# Shaping a minibinder against a cyclophilin-like protein

The target is a cyclophilin TM1367-like domain-containing protein from Alphaproteobacteria.

Target sequence: MRRCCKIFINNYEIIADLNNSLTASQIWNSLPISSDIHTWGNEIYFDTSVSVEIEENSKEVIQLGEIVYWPTGKVIAIGFGKTPISLGDEIRLASKCNVWANTSFDLKKLVNVRQGEKVLVEKSRI

Starting binder: NEEEGLSREELEEKLEEAQDLFARFMRIARRNPGGEGSEEAERMMEELEEIIQRLEKRLQALQ

Predicted starting complex, target first:
Amino acid sequence: MRRCCKIFINNYEIIADLNNSLTASQIWNSLPISSDIHTWGNEIYFDTSVSVEIEENSKEVIQLGEIVYWPTGKVIAIGFGKTPISLGDEIRLASKCNVWANTSFDLKKLVNVRQGEKVLVEKSRI
Amino acid sequence: NEEEGLSREELEEKLEEAQDLFARFMRIARRNPGGEGSEEAERMMEELEEIIQRLEKRLQALQ
Repeated sequence: MRRCCKIFINNYEIIADLNNSLTASQIWNSLPISSDIHTWGNEIYFDTSVSVEIEENSKEVIQLGEIVYWPTGKVIAIGFGKTPISLGDEIRLASKCNVWANTSFDLKKLVNVRQGEKVLVEKSRI
Repeated sequence: NEEEGLSREELEEKLEEAQDLFARFMRIARRNPGGEGSEEAERMMEELEEIIQRLEKRLQALQ
């Protein structure tokens, strides 16, 4: 069963395809999420009420388009370029995170997103 | 280096980002002292402290 969500930040509408992980299901069941954006270099993150443990396939260096969840911080994160701790051009997160969704949206546009901006995540019918 | 040429406002924003993340790791370390997550949080706090000190020094130099 294919699941999609929409992530609204400013005028951006990011369509993301959920994978079959436990993290994806727990986030799905918590939607809608309304929160405030935090930034960390070329990464945005925001708080959730979701509680899920670290998964075996978790990673701290991700591919562009992967959307993750940080279990210890209970945040959803989107990395789109170098962070202050990156080695080279890698997208390196501060901790190992669970990948729960993927998007083809041009995530480099998120460089224009500032701390404190609002984010809404909701289930998508399409 | 990548911080050279940044405006005061840009440096202040980066400082706030680092301070916010530092505070999050500090709360994690306090919540479960001596646990595996606490050790990771303490390592990140050390890296963030160096970043914060560098940014503060750059901001002072713009006075």

All structures and outcomes here come from computational prediction, not from measurement.

## The first helix and the target's His38 to Trp40 strand

The first mutant changes binder Ala18 to Gly, Asp20 to Glu and Leu21 to Tyr. In the starting design, Ala18 grazes target Trp40, Leu21 rests against it, and Asp20 hydrogen-bonds to target His38. The mutant scores far below the start and has no reliable placement on the target. Tyrosine may crowd Trp40, or glycine may loosen the helix.

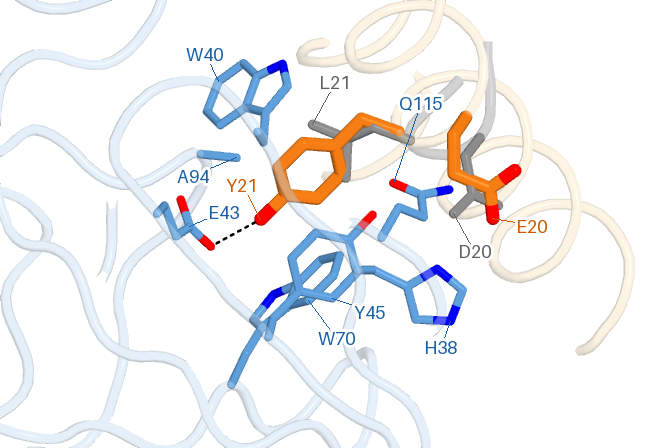
Leu21 to Tyr and Asp20 to Glu near target His38 and Trp40, with old side chains gray, new ones orange and target residues blue. Only one of the repeated predictions is pictured each time, with dashes for its possible hydrogen bonds; a bond that most other predictions lack is treated as absent in the text.

Next come binder Arg8 to Leu, Glu9 to Ala, Arg24 to Ile and Glu36 to Ala. Only Arg24 steadily engages the target, hydrogen-bonding to His38, lying against Tyr45 and forming a salt bridge with Asp47. This combination ranks far worse, and its position is uncertain. Isoleucine can supply neither polar interaction, a likely cause.

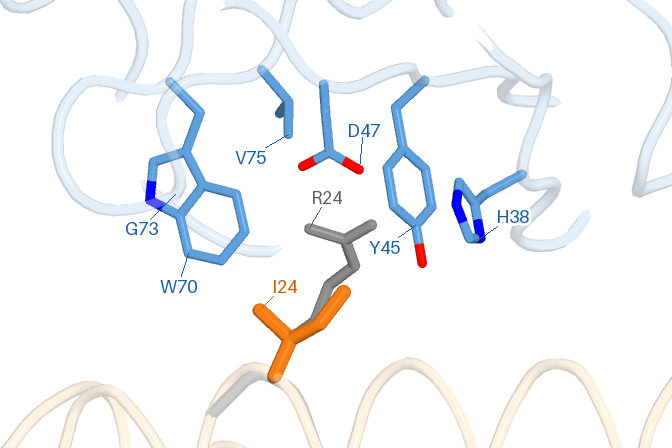
Arg24 to Ile, overlaid on the earlier pose, near target His38, Tyr45 and Asp47.

Another mutant combines Glu17 to Gln, Asp20 to Asn and Arg31 to Lys. Binder Glu17 lies against target Thr39 and Trp40 and hydrogen-bonds to Thr39 and the Gly41 backbone. Asp20 bonds to target His38, while Arg31 has no steady partner. The result scores below the start. Gln17 preserves its contacts, but Asn20 only brushes target Gln115, so giving up a hydrogen bond without compensation may be the cost.

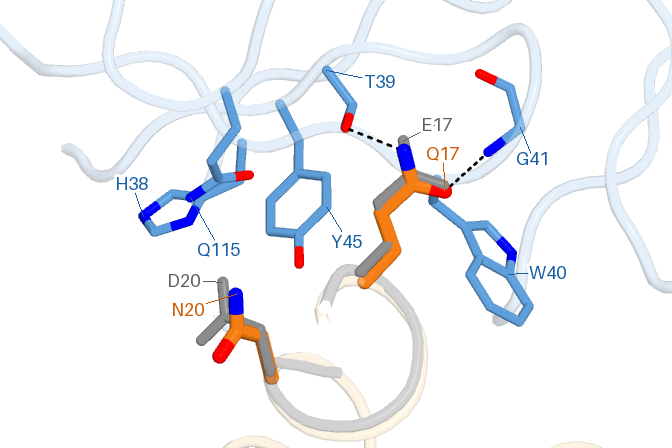
Glu17 to Gln and Asp20 to Asn beside target His38, Thr39 and Gln115.

In the binder's second helix, Ile51 to Leu alters a residue that lightly touches target Trp40 and Pro84. It ranks worse. Leucine settles against Trp40 but leaves Pro84, suggesting that side-chain shape matters here as well as hydrophobicity.

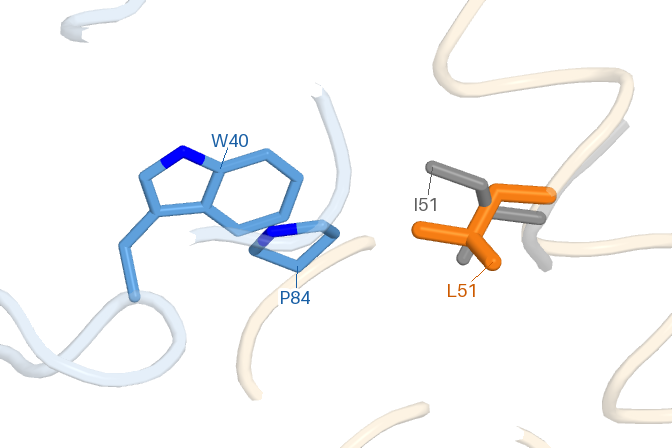
Ile51 to Leu beside target Trp40 and Pro84.

Binder Glu17 to Leu, Asp20 to Val and Arg31 to Thr follow. The first two original residues hydrogen-bond along the target's His38 to Gly41 stretch; Arg31 makes no lasting contact. The mutant falls far below the start, with no dependable pose. Hydrophobic side chains probably leave these polar target groups unsatisfied.

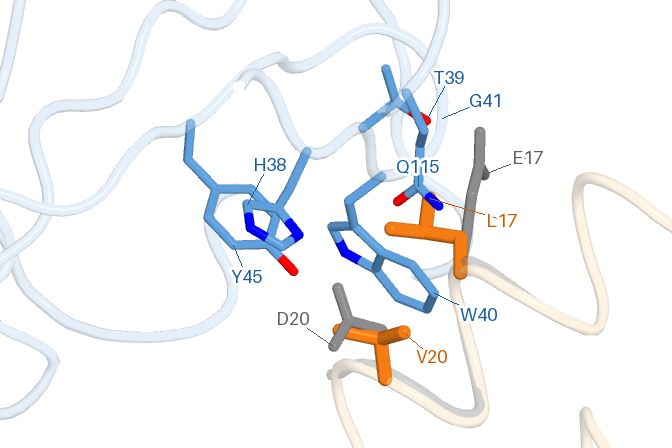
Glu17 to Leu and Asp20 to Val, overlaid on the earlier pose, near target His38, Thr39 and Gly41.

## The second helix and the target's Ala94 and Ser95

One mutant joins binder Arg24 to Glu, Arg31 to Trp, Glu40 to Arg and Met44 to Leu. Arg24 pairs with target Asp47, Arg31 is unengaged, Glu40 hydrogen-bonds to target Ser95 near the like-charged Glu60, and Met44 contacts target Ile85 and Ala94. It ranks far worse and cannot be placed confidently. Repulsion between the new Glu24 and target Asp47 is plausible, though any replacement could contribute.

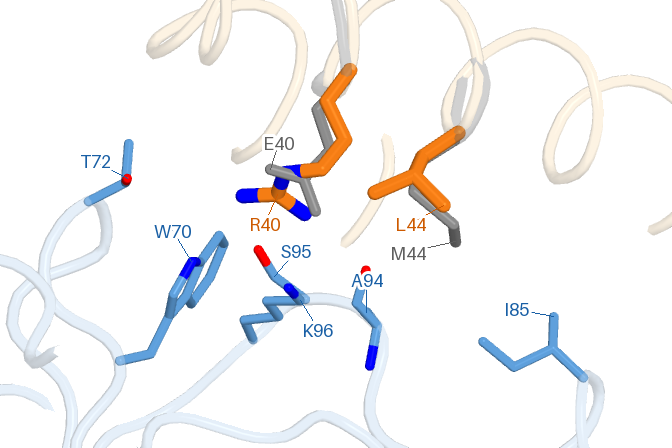
Glu40 to Arg and Met44 to Leu, overlaid on the earlier pose, near target Ile85, Ala94 and Ser95.

The next replacements are Glu13 to Leu, Glu16 to Phe and Glu40 to Met. Binder Glu13 and Glu16 skim target Arg114 and Gln115, respectively, and Glu40 bonds to target Ser95. This design scores far below the start. No trustworthy arrangement emerges, perhaps because these polar neighbors suit hydrophobic side chains poorly.

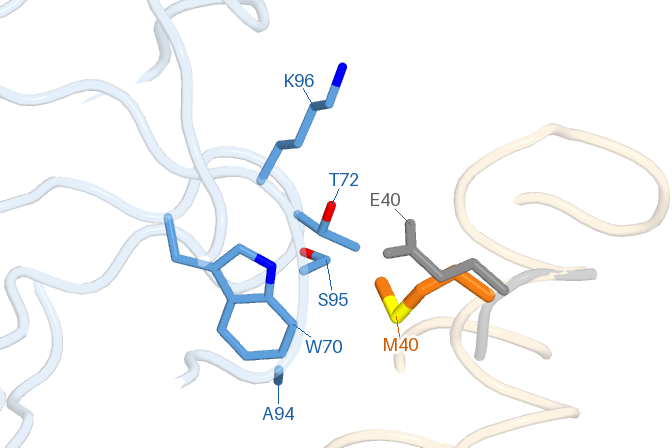
Glu40 to Met near target Thr72, Ser95 and Lys96.

## The polar surface around target His38, Asp47 and Gln115

Asp20 to Arg, made alone, replaces a binder residue hydrogen-bonded to target His38. It ranks better and becomes the running best. Arg20 lies along target Gln115 and hydrogen-bonds to it, probably thanks to its longer reach. Meanwhile, binder Arg24 trades its contacts with target His38 and Tyr45 for one with Trp70.

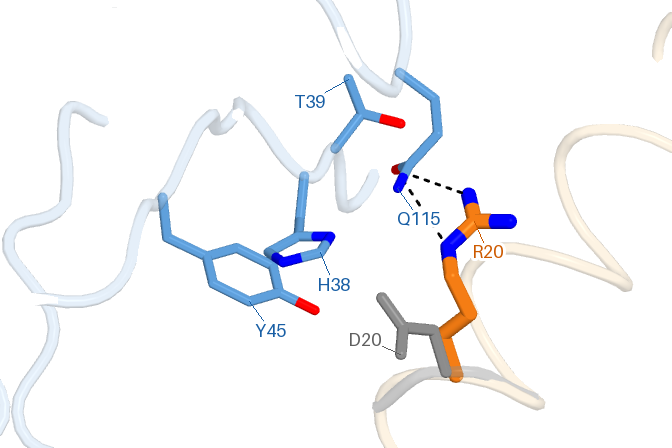
Asp20 to Arg near target His38 and Gln115.

On this background come binder Gly5 to Asn, Glu17 to Gln, Arg20 to Asn and Arg31 to Lys. Gly5 has no steady partner, Glu17 bonds to target Thr39 and Gly41, Arg20 holds target Gln115, and Arg31 grazes target Thr72. The mutant scores far below the running best. Gln17 keeps its hydrogen bonds but loses target Trp40, Asn20 scarcely reaches Gln115, and binder Glu2 loses a salt bridge to target Lys82. These losses may add up.

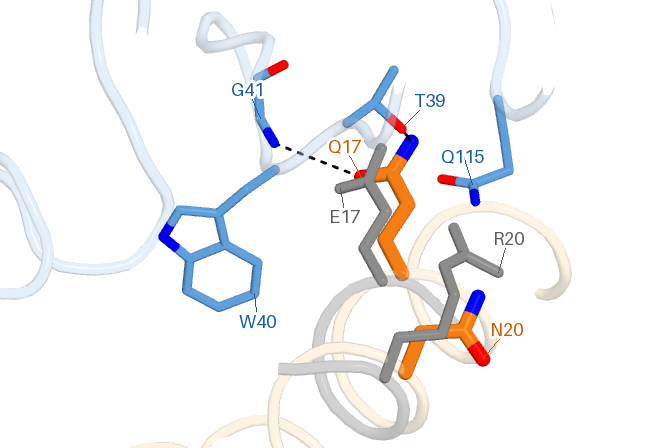
Glu17 to Gln and Arg20 to Asn near target Thr39, Trp40 and Gln115.

Binder Glu17 to Phe, Arg24 to Lys and Glu40 to Thr are tested together. Their original target partners are, respectively, Thr39 through Gly41, Asp47 and Trp70, and Ser95. The design ranks far worse, its pose unresolved. Phenylalanine cannot make glutamate's hydrogen bonds, and lysine keeps arginine's charge without its flat, branched tip; either could matter.

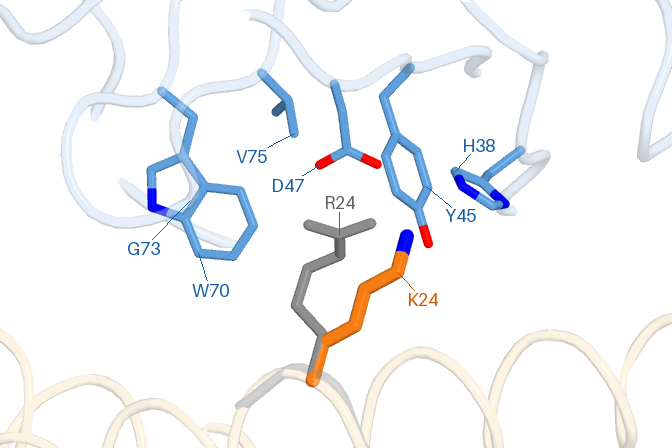
Arg24 to Lys, overlaid on the earlier pose, near target Asp47 and Trp70.

Another combination is binder Glu17 to Gln, Ile51 to Val and Lys57 to Arg. Glu17 engages target Thr39 through Gly41, Ile51 brushes target Trp40, Pro84 and Ile85, and Lys57 has no regular contact. It scores far below the running best. Yet Gln17 retains its contacts and Val51 rests on Pro84, so the contacts do not explain the drop.

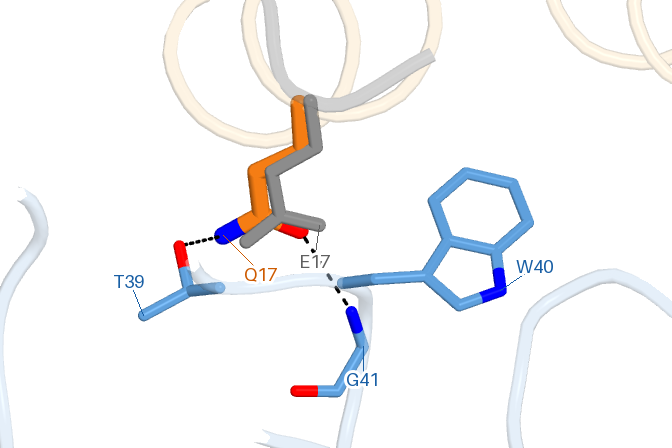
Glu17 to Gln beside target Thr39, Trp40 and Gly41.

Next are binder Arg20 to His, Arg24 to Ile and Gly37 to Ala. The arginines engage target Gln115, Asp47 and Trp70, whereas Gly37 lacks a partner. Ranking far worse, the mutant finds no convincing placement. Losing the Asp47 salt bridge is again a suspect, though it is not isolated.

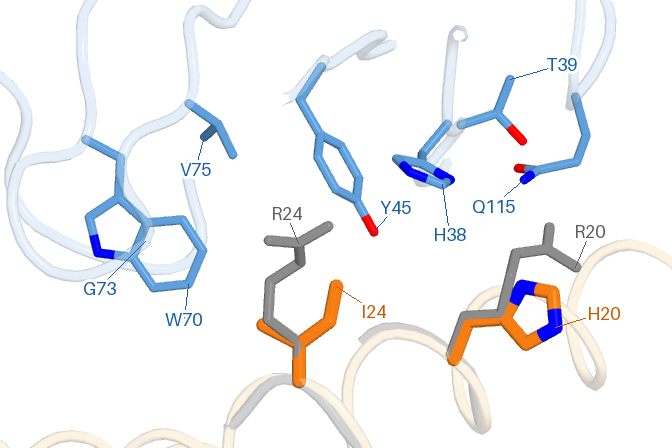
Arg24 to Ile and Arg20 to His, overlaid on the earlier pose, near target His38, Trp70 and Gln115.

## The target's Lys82 to Ser86 loop

The binder's second helix now receives Glu36 to Ala, Glu47 to Val, Leu48 to Pro and Ile51 to Val. Glu36 is unengaged, Glu47 skims target Ile85, Leu48 sits against target Trp40, and Ile51 lightly meets target Trp40, Pro84 and Ile85. This mutant scores above the running best, and all four replacements carry forward. Val47 nestles against Ile85 and Val51 against Trp40 and Pro84, while Pro48 only grazes Trp40. Binder Arg24 regains target His38 and Tyr45, although binder Phe25 and Met44 lose target Ala94 and Ile85, respectively. A closer hydrophobic fit may outweigh proline's usual cost in a helix, but no single replacement can take the credit.

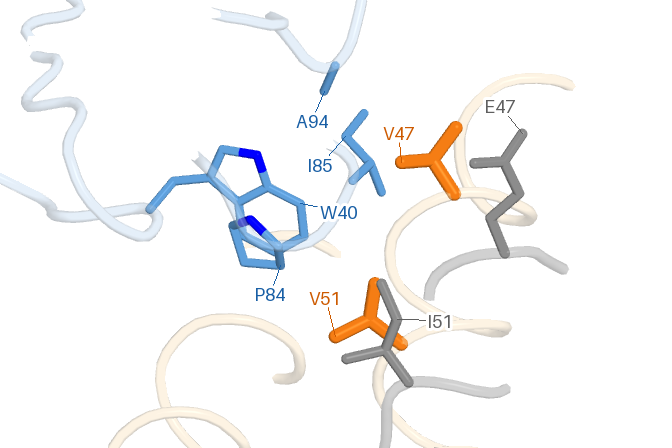
Ile51 to Val and Glu47 to Val near target Trp40, Pro84 and Ile85.

Toward the binder's amino terminus, the replacements are Glu2 to Asp, Ser7 to Thr and Lys14 to Arg. Only Glu2 has a steady contact, its salt bridge with target Lys82. The design ranks better and takes over as the running best. Asp2 lies along target Lys82, Thr83 and Pro84, bonding backbone to backbone with Thr83. Binder Asn1 bonds likewise to target Ser86, and Arg14 meets target Gly41. Backbone pairing may anchor the terminus better than an exposed salt bridge does.

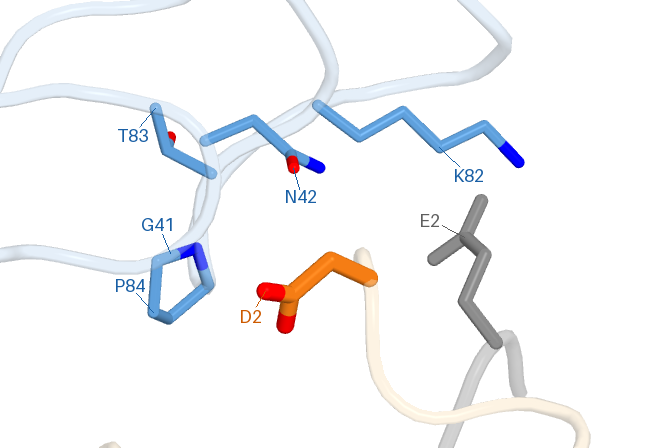
Glu2 to Asp, with the old binder overlaid on the new pose, near target Lys82, Thr83 and Pro84.

## The helical face over target Trp40 and Thr72

Binder Arg8 to Leu, Glu17 to Gln and Arg43 to Ala come next. Neither arginine has a steady partner, while Glu17 engages target Thr39 through Gly41. The mutant scores about level with the running best and is not kept. Gln17 makes the same contacts, suggesting that hydrogen bonding matters more than charge here, at least on this background.

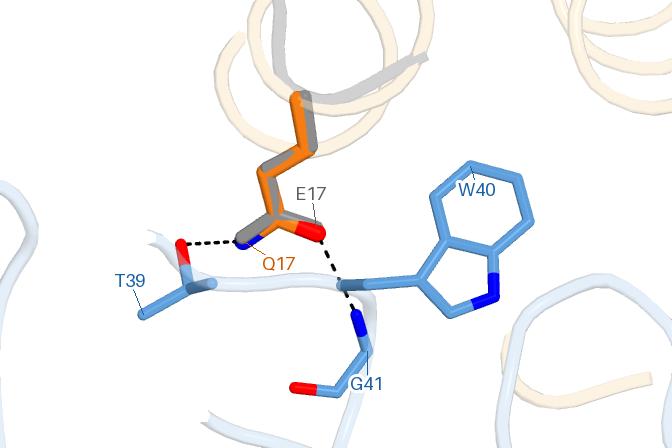
Glu17 to Gln near target Thr39, Trp40 and Gly41.

Another mutant carries binder Ile28 to Gln, Glu40 to Ser, Met44 to Thr and Arg54 to Ile. Ile28 touches target Thr72, Glu40 hydrogen-bonds to target Thr72 and Ser95, Met44 leans on Ser95, and Arg54 bonds to the backbone of target Pro84. It ranks far worse, with no reliable pose. The shorter side chains at 40, 44 and 54 may fail to reach their partners.

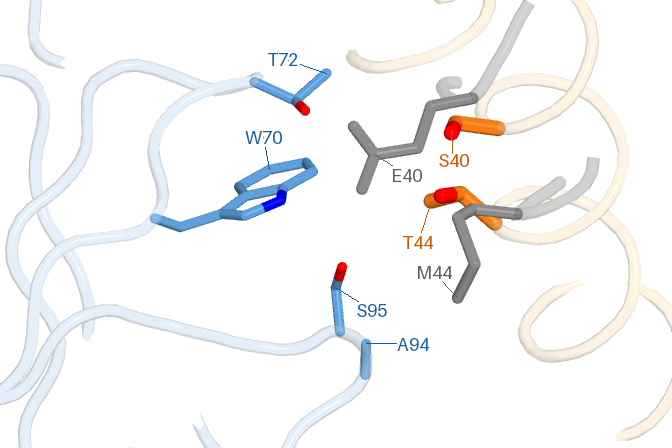
Glu40 to Ser and Met44 to Thr, overlaid on the earlier pose, near target Thr72 and Ser95.

## The whole interface

The best design ranks far better than the start and has a confidently predicted interface. It carries Glu2 to Asp, Ser7 to Thr, Lys14 to Arg, Asp20 to Arg, Glu36 to Ala, Glu47 to Val, Leu48 to Pro and Ile51 to Val.

Final binder: NDEEGLTREELEERLEEAQRLFARFMRIARRNPGGAGSEEAERMMEVPEEVIQRLEKRLQALQ

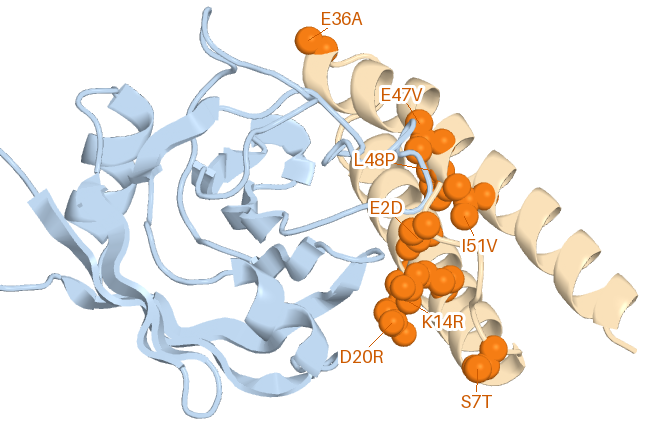
The final complex, with the target pale blue, the binder pale orange and side chains that differ from the start as orange spheres.

On the binder's first helix, the predictions favor long polar side chains: Glu17, or possibly glutamine, for target Thr39 and Gly41; Arg20 for target Gln115; and Arg24 for target His38, Tyr45 and Asp47. Arg20 is the only gain demonstrated alone.

They also favor hydrophobic cover, with Leu21 and Val51 on target Trp40, Phe25 on target Trp70, Ile28 on target Thr72 and Val47 on target Ile85. Hydrogen bonds complete the modelled interface, from Glu40 to target Thr72 and Ser95, and from Arg54 and the backbone of Asn1 and Asp2 to the target's Lys82 to Ser86 loop.

The predictions disfavor leucine at binder position 51. With less certainty, because these replacements came in groups, they also argue against replacing Arg24 or Glu40, putting hydrophobic residues at 17 or 20, and placing asparagine at 20 or tyrosine at 21.